# Shaping a nanobody against a ribonuclease P protein

The target is the protein component of ribonuclease P, the enzyme that trims transfer RNA precursors, from an Acidobacteriota bacterium. The site studied here combines a helix near its C-terminus with neighbouring strands and loops.

Target sequence: MGGLKSAERLHSRAQFLVIYERGMKMHGRYMTLTALPNAQPFARLGITASRRLGGAVTRNRAKRLIREVFRRNKIAPGFDIVVIPKRELLGASLTALEADYRQILARSVHRARGAQRI

Starting nanobody (VHH) sequence: QVQLVESGGGLVQAGGSLRLSCAASGATSSIDIMTWFRQAPGKEREFVAAVFFNGFPSTYLPSVKGRFTISRDNAKNTVYLQMSSLKPEDTAVYYCGGINLLSLARGSGYNYWGQGTQVTVSS

Computed backbone of the complex, before any changes:
Amino acid sequence: MGGLKSAERLHSRAQFLVIYERGMKMHGRYMTLTALPNAQPFARLGITASRRLGGAVTRNRAKRLIREVFRRNKIAPGFDIVVIPKRELLGASLTALEADYRQILARSVHRARGAQRI
Amino acid sequence: QVQLVESGGGLVQAGGSLRLSCAASGATSSIDIMTWFRQAPGKEREFVAAVFFNGFPSTYLPSVKGRFTISRDNAKNTVYLQMSSLKPEDTAVYYCGGINLLSLARGSGYNYWGQGTQVTVSS
């Protein structure tokens, strides 16, 4: 099944830290999303599922749900996106997660656009 | 309903230049991100360039950076792709795309595509 391409994934701690420091964070009901413009011809996704969320099975389920929501709602290339699932995500329907994701993605991208002045 | 119409394609010799235009029309005044993609025969659609509604720096495919410039005329609701130093490898159908962030947030159709315009670069 179509997972994310390797180029569409954030891999290193350094990449995550830059996004956390410079990106536009938005809090949703089920997740926190931070977006930061990148100079790549594609969007990239990183997921930080902490041990507070649960064990490995629980964290992997959260990651699969977020990857699905990302794939269903791709925007134009040029953004790095980091998602931090909240515990509430585990009990939510895919429809509820998608609605939450869409709202906070749109807001984060909108604000990131304004914040990246040169 | 947003409609995107491309123009400006054609046949040009290697080293030449073309300017593509994409006019946006429809009910919404807000296309937040406008893009150019291209597709050569037998290949997947490839991102070329994007421009944002406000002063945010444009993004380019690395192989076209320095040769192509994307720009936007807000008064005409039109985006342009100025292509210089064209190479045979740039031969493709070029598509204009648009993203409305409000529509995305509302769960509506948010991603729009034009019909495409052919660019052919001969050696």

Numbering runs sequentially along each chain, without an antibody scheme. All structures and outcomes here are computed predictions, not measurements. Each round makes one or more replacements in the running best, initially the starting nanobody, and is judged against it.

## Round 1: P57W

Problem: After the P57W replacement, does predicted binding to the target go down?

Solution: Yes, it goes down sharply. Binder Pro57, in CDR2, only grazes target Gln116 and Ile118, yet with tryptophan the nanobody cannot be placed reliably. Proline's rigid ring may help shape the loop.

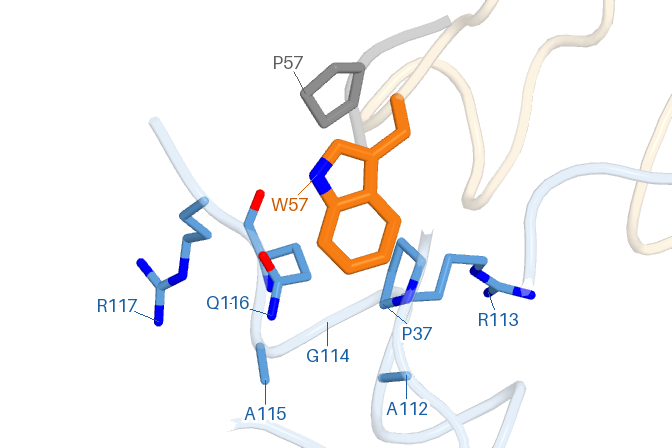
P57W laid onto the earlier pose, with the old side chain gray, the new one orange and target residues, including Pro37, Arg113 and Gln116, blue. The close-ups each come from a single predicted structure, whose polar contacts are dashed; the text counts only contacts that most of the models share.

## Round 2: T35E

Problem: Gain, loss or no change from T35E?

Solution: A large predicted loss. Binder Thr35, in CDR1, makes no lasting target contact, and the glutamate variant yields no trustworthy complex. A longer, charged side chain may fit poorly in this part of the nanobody.

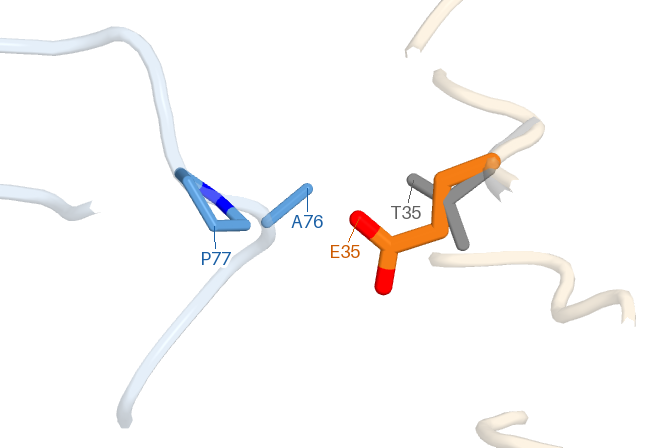
T35E overlaid on the earlier pose, with target Ala76 and Pro77.

## Round 3: L104I

Problem: For predicted binding, is the L104I variant an upgrade or a downgrade?

Solution: A steep downgrade. Binder Leu104, in CDR3, rests against Arg102, Leu105 and Ala106 of the target helix, while isoleucine leaves the docking uncertain. Both are hydrophobic, but isoleucine branches nearer the backbone, which may constrain the loop.

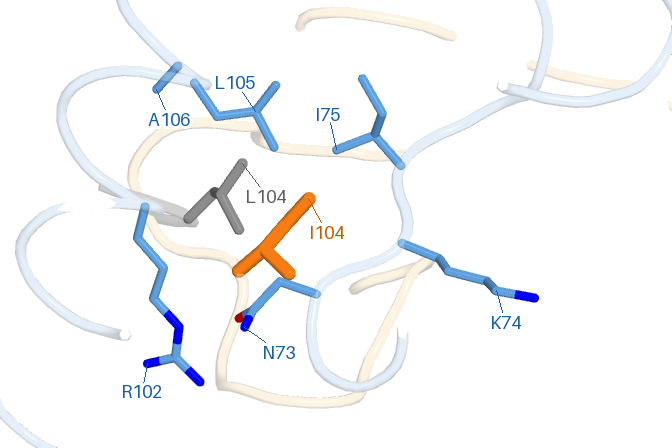
L104I overlaid on the earlier pose, with target Arg102, Leu105 and Ala106.

## Round 4: S58L+L104I

Problem: Does predicted binding fall after S58L+L104I?

Solution: Yes, it falls a long way. Binder Ser58, in CDR2, has no steady partner on the target. Replacing it with leucine does not rescue L104I, and the complex is again poorly defined. The starting nanobody remains the running best.

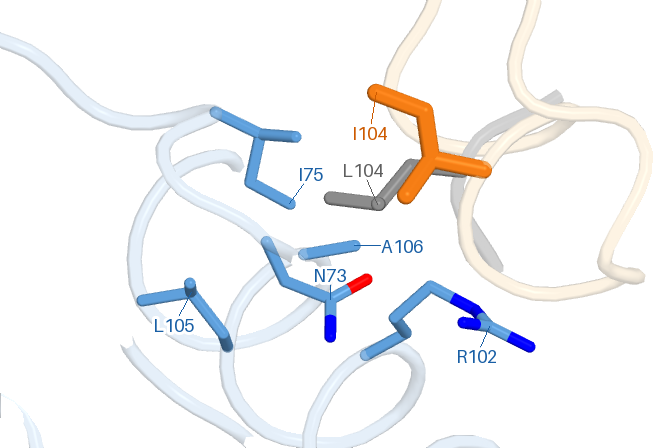
L104I with target Ile75, Arg102, Leu105 and Ala106.

## Round 5: D32L+L101F

Problem: Gain, loss or no change from D32L+L101F?

Solution: A predicted gain, and both replacements enter the running best. Binder Asp32, in CDR1, has no stable contact, whereas leucine lies against target Val109 and His110. In CDR3, binder Leu101 touches target Ala106, Val109 and His110. Phenylalanine gives up Val109, keeps the other two and reaches target Gln103 and Arg107.

The nanobody also shifts. Its Ile33, Ala50 and Phe52 pick up target Val109, Pro77 and Pro37, respectively. Binder Thr59 leaves target Ala39, binder Leu104 leaves target Leu105, and binder Gly107 loses its backbone hydrogen bond to target Arg102. Broader nonpolar coverage of the helix plausibly explains the gain, though neither replacement can be credited alone.

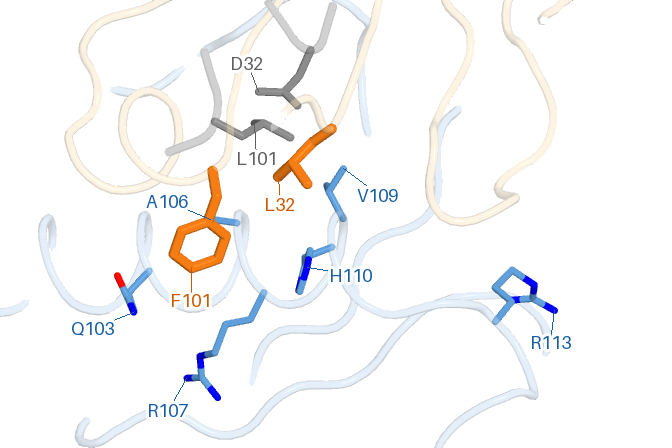
D32L+L101F with target Gln103, Ala106, Arg107, Val109 and His110.

## Round 6: L104I

Problem: On the new running best, is L104I an upgrade or a downgrade?

Solution: A large predicted downgrade. Binder Leu104 now sits against target Ile75, Ala106 and Val109, and isoleucine keeps these while adding target Leu105. Elsewhere, however, binder Ile33 parts from target Pro77, binder Ala105 parts from target Gln103, and the backbone of binder Arg106 loses its hydrogen bond to target Arg102. The altered branching seems to disturb the wider fit.

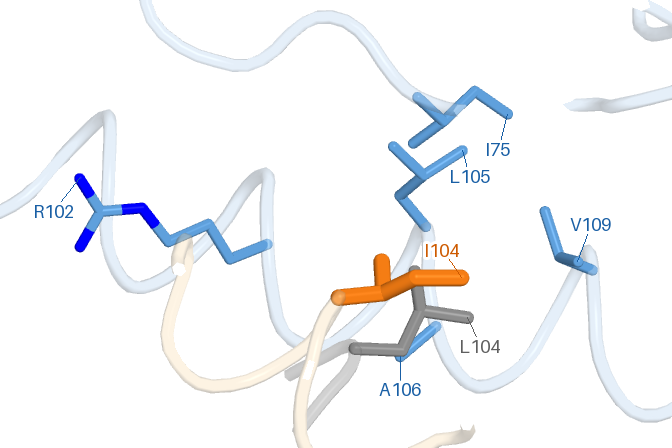
L104I with target Ile75, Leu105, Ala106 and Val109.

## Round 7: F56R

Problem: After F56R, is binding expected to go down?

Solution: Yes, markedly. Binder Phe56, in CDR2, leans on target Met24 and Pro37, and the arginine variant finds no convincing placement. These nonpolar partners probably suit an aromatic ring better than a charge, particularly with target Arg22 and Arg113 nearby.

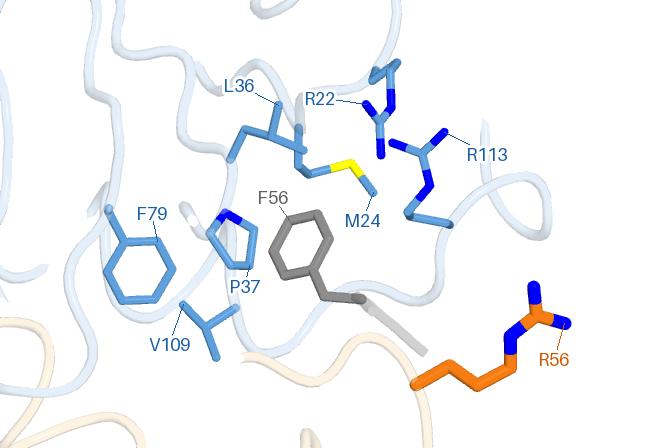
F56R overlaid on the earlier pose, with target Arg22, Met24, Pro37 and Arg113.

## Round 8: F56R+R106S

Problem: Gain, loss or no change from F56R+R106S?

Solution: A heavy predicted loss, with no dependable complex. Binder Arg106, in CDR3, bonds to target Arg102 through its backbone, which serine could in principle also do. Since F56R is already damaging alone, the effect of R106S remains unclear.

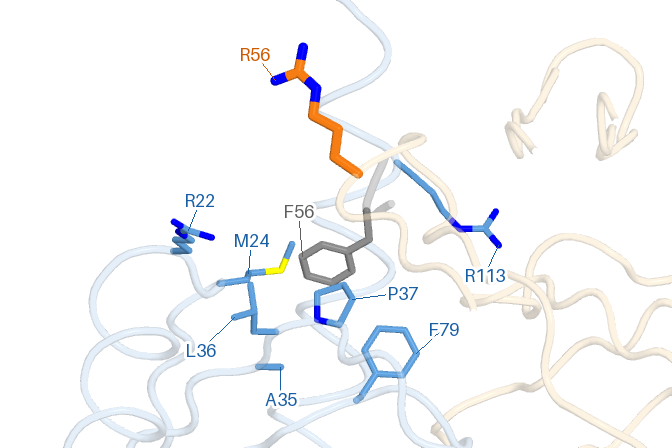
F56R with target Met24, Leu36, Pro37 and Phe79.

## Round 9: N54S+F56R

Problem: For modelled binding, is N54S+F56R an upgrade or a downgrade?

Solution: A severe downgrade. Binder Asn54, in CDR2, hydrogen-bonds to the backbone of target Ser108, Val109 and Arg111, nestles against the latter two, and shares a backbone-to-backbone bond with target Arg113. The variant has no well-defined pose. Serine may be too short for this network at the helix end, but F56R alone could explain the result.

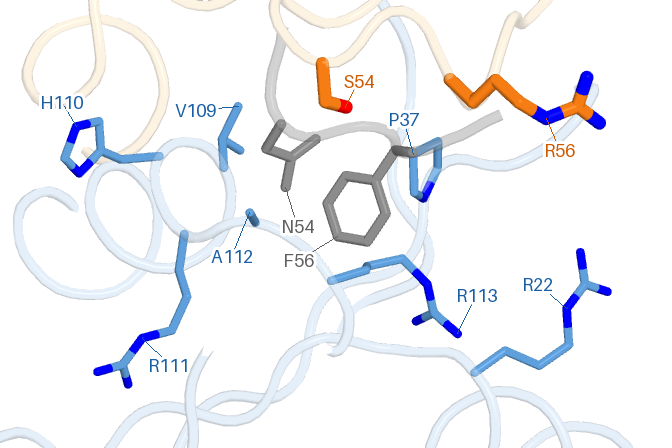
N54S+F56R overlaid on the earlier pose, with target Pro37, Val109, Arg111 and Arg113.

## Round 10: F52L

Problem: Does predicted binding drop after F52L?

Solution: Yes, it drops steeply. Binder Phe52, in CDR2, covers a nonpolar patch formed by target Pro37, Pro77 and Phe79. With leucine the placement becomes unreliable, suggesting that the patch needs a broad, flat ring as well as hydrophobicity.

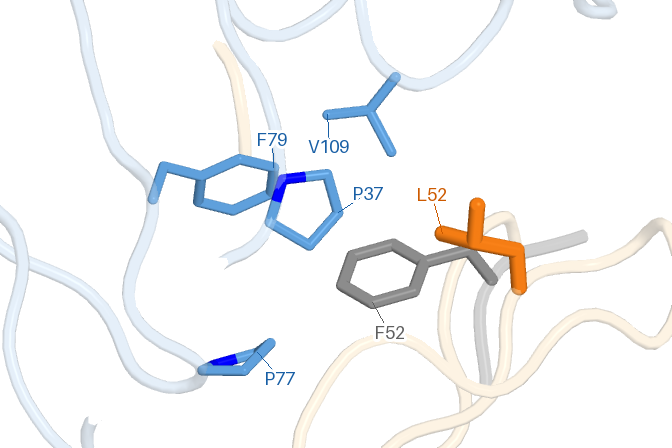
F52L overlaid on the earlier pose, with target Pro37, Pro77 and Phe79.

## Round 11: F52N+R106S

Problem: Gain, loss or no change from F52N+R106S?

Solution: A large computed loss, and the docking is uncertain. Small, polar asparagine is probably a poor substitute for the ring facing the target's two prolines and Phe79. The contribution of R106S again cannot be separated.

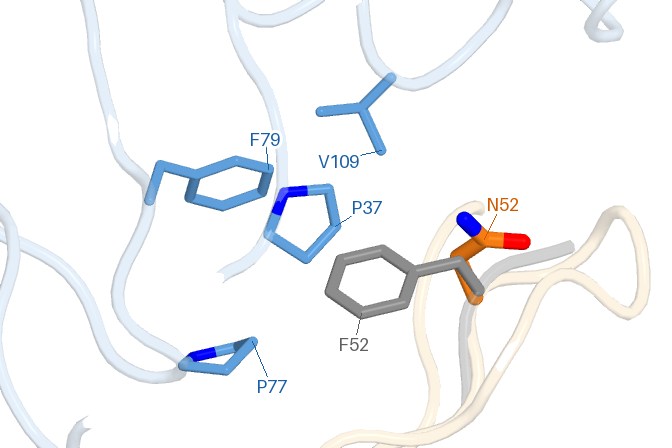
F52N overlaid on the earlier pose, with target Pro37, Pro77 and Phe79.

## Round 12: S58L

Problem: For predicted binding, is S58L alone an upgrade or a downgrade?

Solution: A major downgrade. Binder Ser58 still has no persistent target contact, yet the leucine variant cannot be positioned with confidence. The contacts do not explain this result.

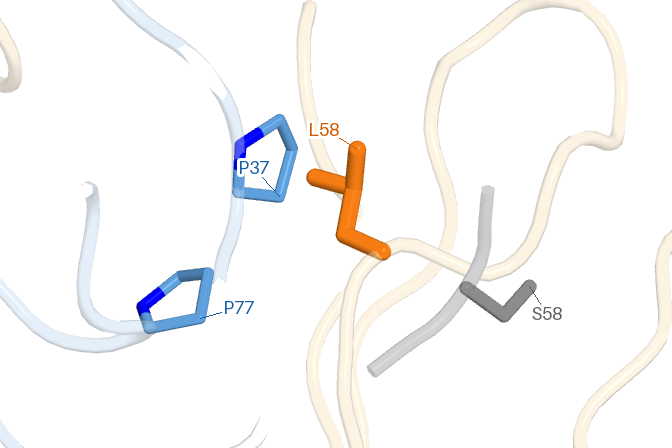
S58L overlaid on the earlier pose, with target Pro37 and Pro77.

## Round 13: S103G

Problem: After S103G, does predicted binding go down?

Solution: No, it goes up instead, by a wide margin, and S103G joins the running best. Neither serine nor glycine at this CDR3 position steadily touches the target, so direct contacts offer no explanation. Glycine permits backbone angles that other residues resist, which may help the loop present binder Phe101 and Leu104.

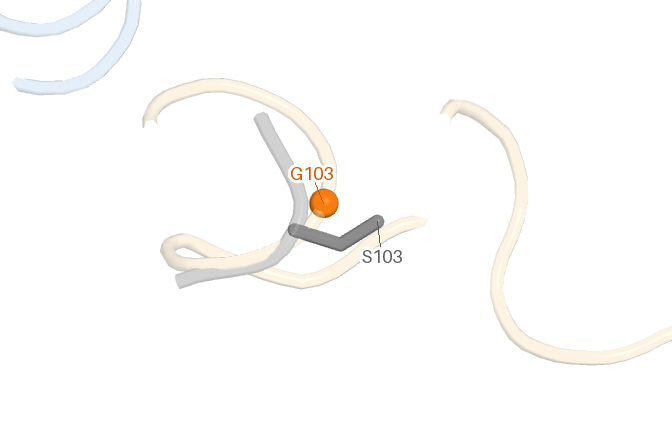
S103G, with no target residue close enough to be drawn.

## Round 14: F52Y

Problem: Gain, loss or no change from F52Y?

Solution: A predicted loss. Tyrosine keeps the ring's contacts with target Pro37, Pro77 and Phe79, but binder Asn54 no longer rests against target Arg111. The setback is milder than with leucine, perhaps because the ring survives while its added hydroxyl fits the nonpolar patch imperfectly.

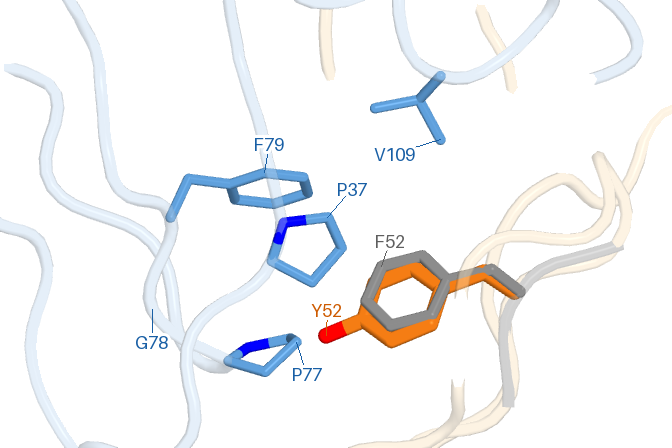
F52Y with target Pro37, Pro77 and Phe79.

## Round 15: G107S

Problem: For predicted binding, is G107S an upgrade or a downgrade?

Solution: A sharp downgrade. Binder Gly107, in CDR3, merely brushes target Arg102, but serine leaves no credible pose. The loop may need glycine's flexibility or small size here, and the running best keeps it.

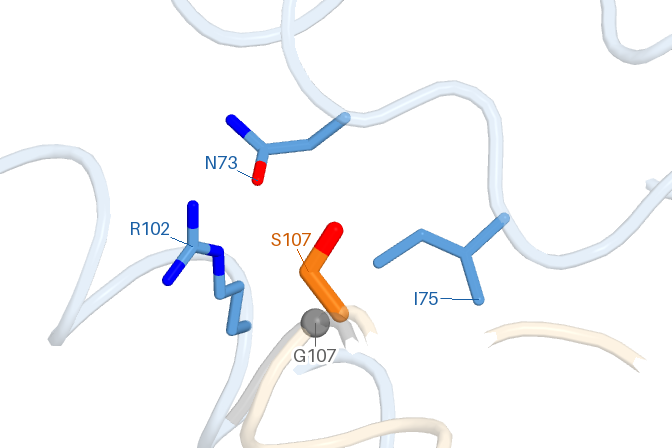
G107S with target Asn73, Ile75 and Arg102.

## The resulting design

The overall best is D32L+L101F+S103G. It is predicted to bind far better than the starting nanobody, and its interface is modelled with confidence.

Final sequence: QVQLVESGGGLVQAGGSLRLSCAASGATSSILIMTWFRQAPGKEREFVAAVFFNGFPSTYLPSVKGRFTISRDNAKNTVYLQMSSLKPEDTAVYYCGGINFLGLARGSGYNYWGQGTQVTVSS

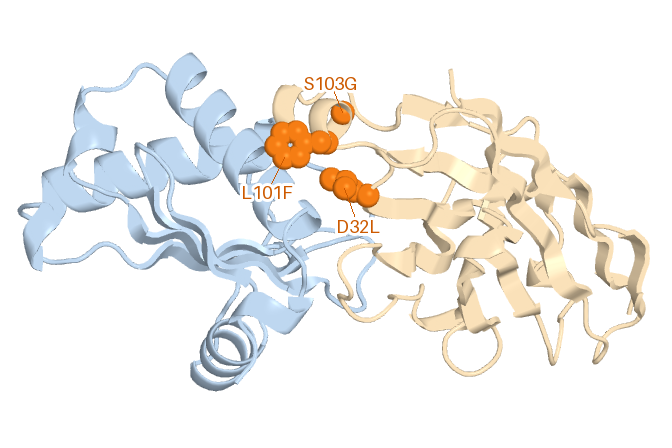
The whole final complex, with the target pale blue, the binder pale orange and the side chains that differ from the start as orange spheres.

## What this target wants from a binder

The predictions favor nonpolar coverage of the target helix from Ala106 to His110, supplied by binder Leu32, Phe101 and Leu104. The first two are supported only as a pair, while position 104 clearly prefers leucine to isoleucine.

Beside the helix, they favor aromatic rings: binder Phe52 against target Pro37, Pro77 and Phe79, and binder Phe56 against target Met24, Leu36, Pro37 and Arg113. Binder Ile33, Phe37, Phe47 and Ala50 add packing around target Ala76 and Pro77. Modelled hydrogen bonds link binder Asn54 to the target's helix end, binder Arg106 to target Arg102, and binder Tyr110 to target Ala76, although none of these binder positions is tested alone.

Residues with little direct contact matter too: the predictions favor glycine at binder positions 103 and 107, and keeping binder Thr35, Pro57 and Ser58. They argue against glutamate at 35, a smaller or more polar side chain at 52, arginine at 56, and added bulk at 57, 58 or 107.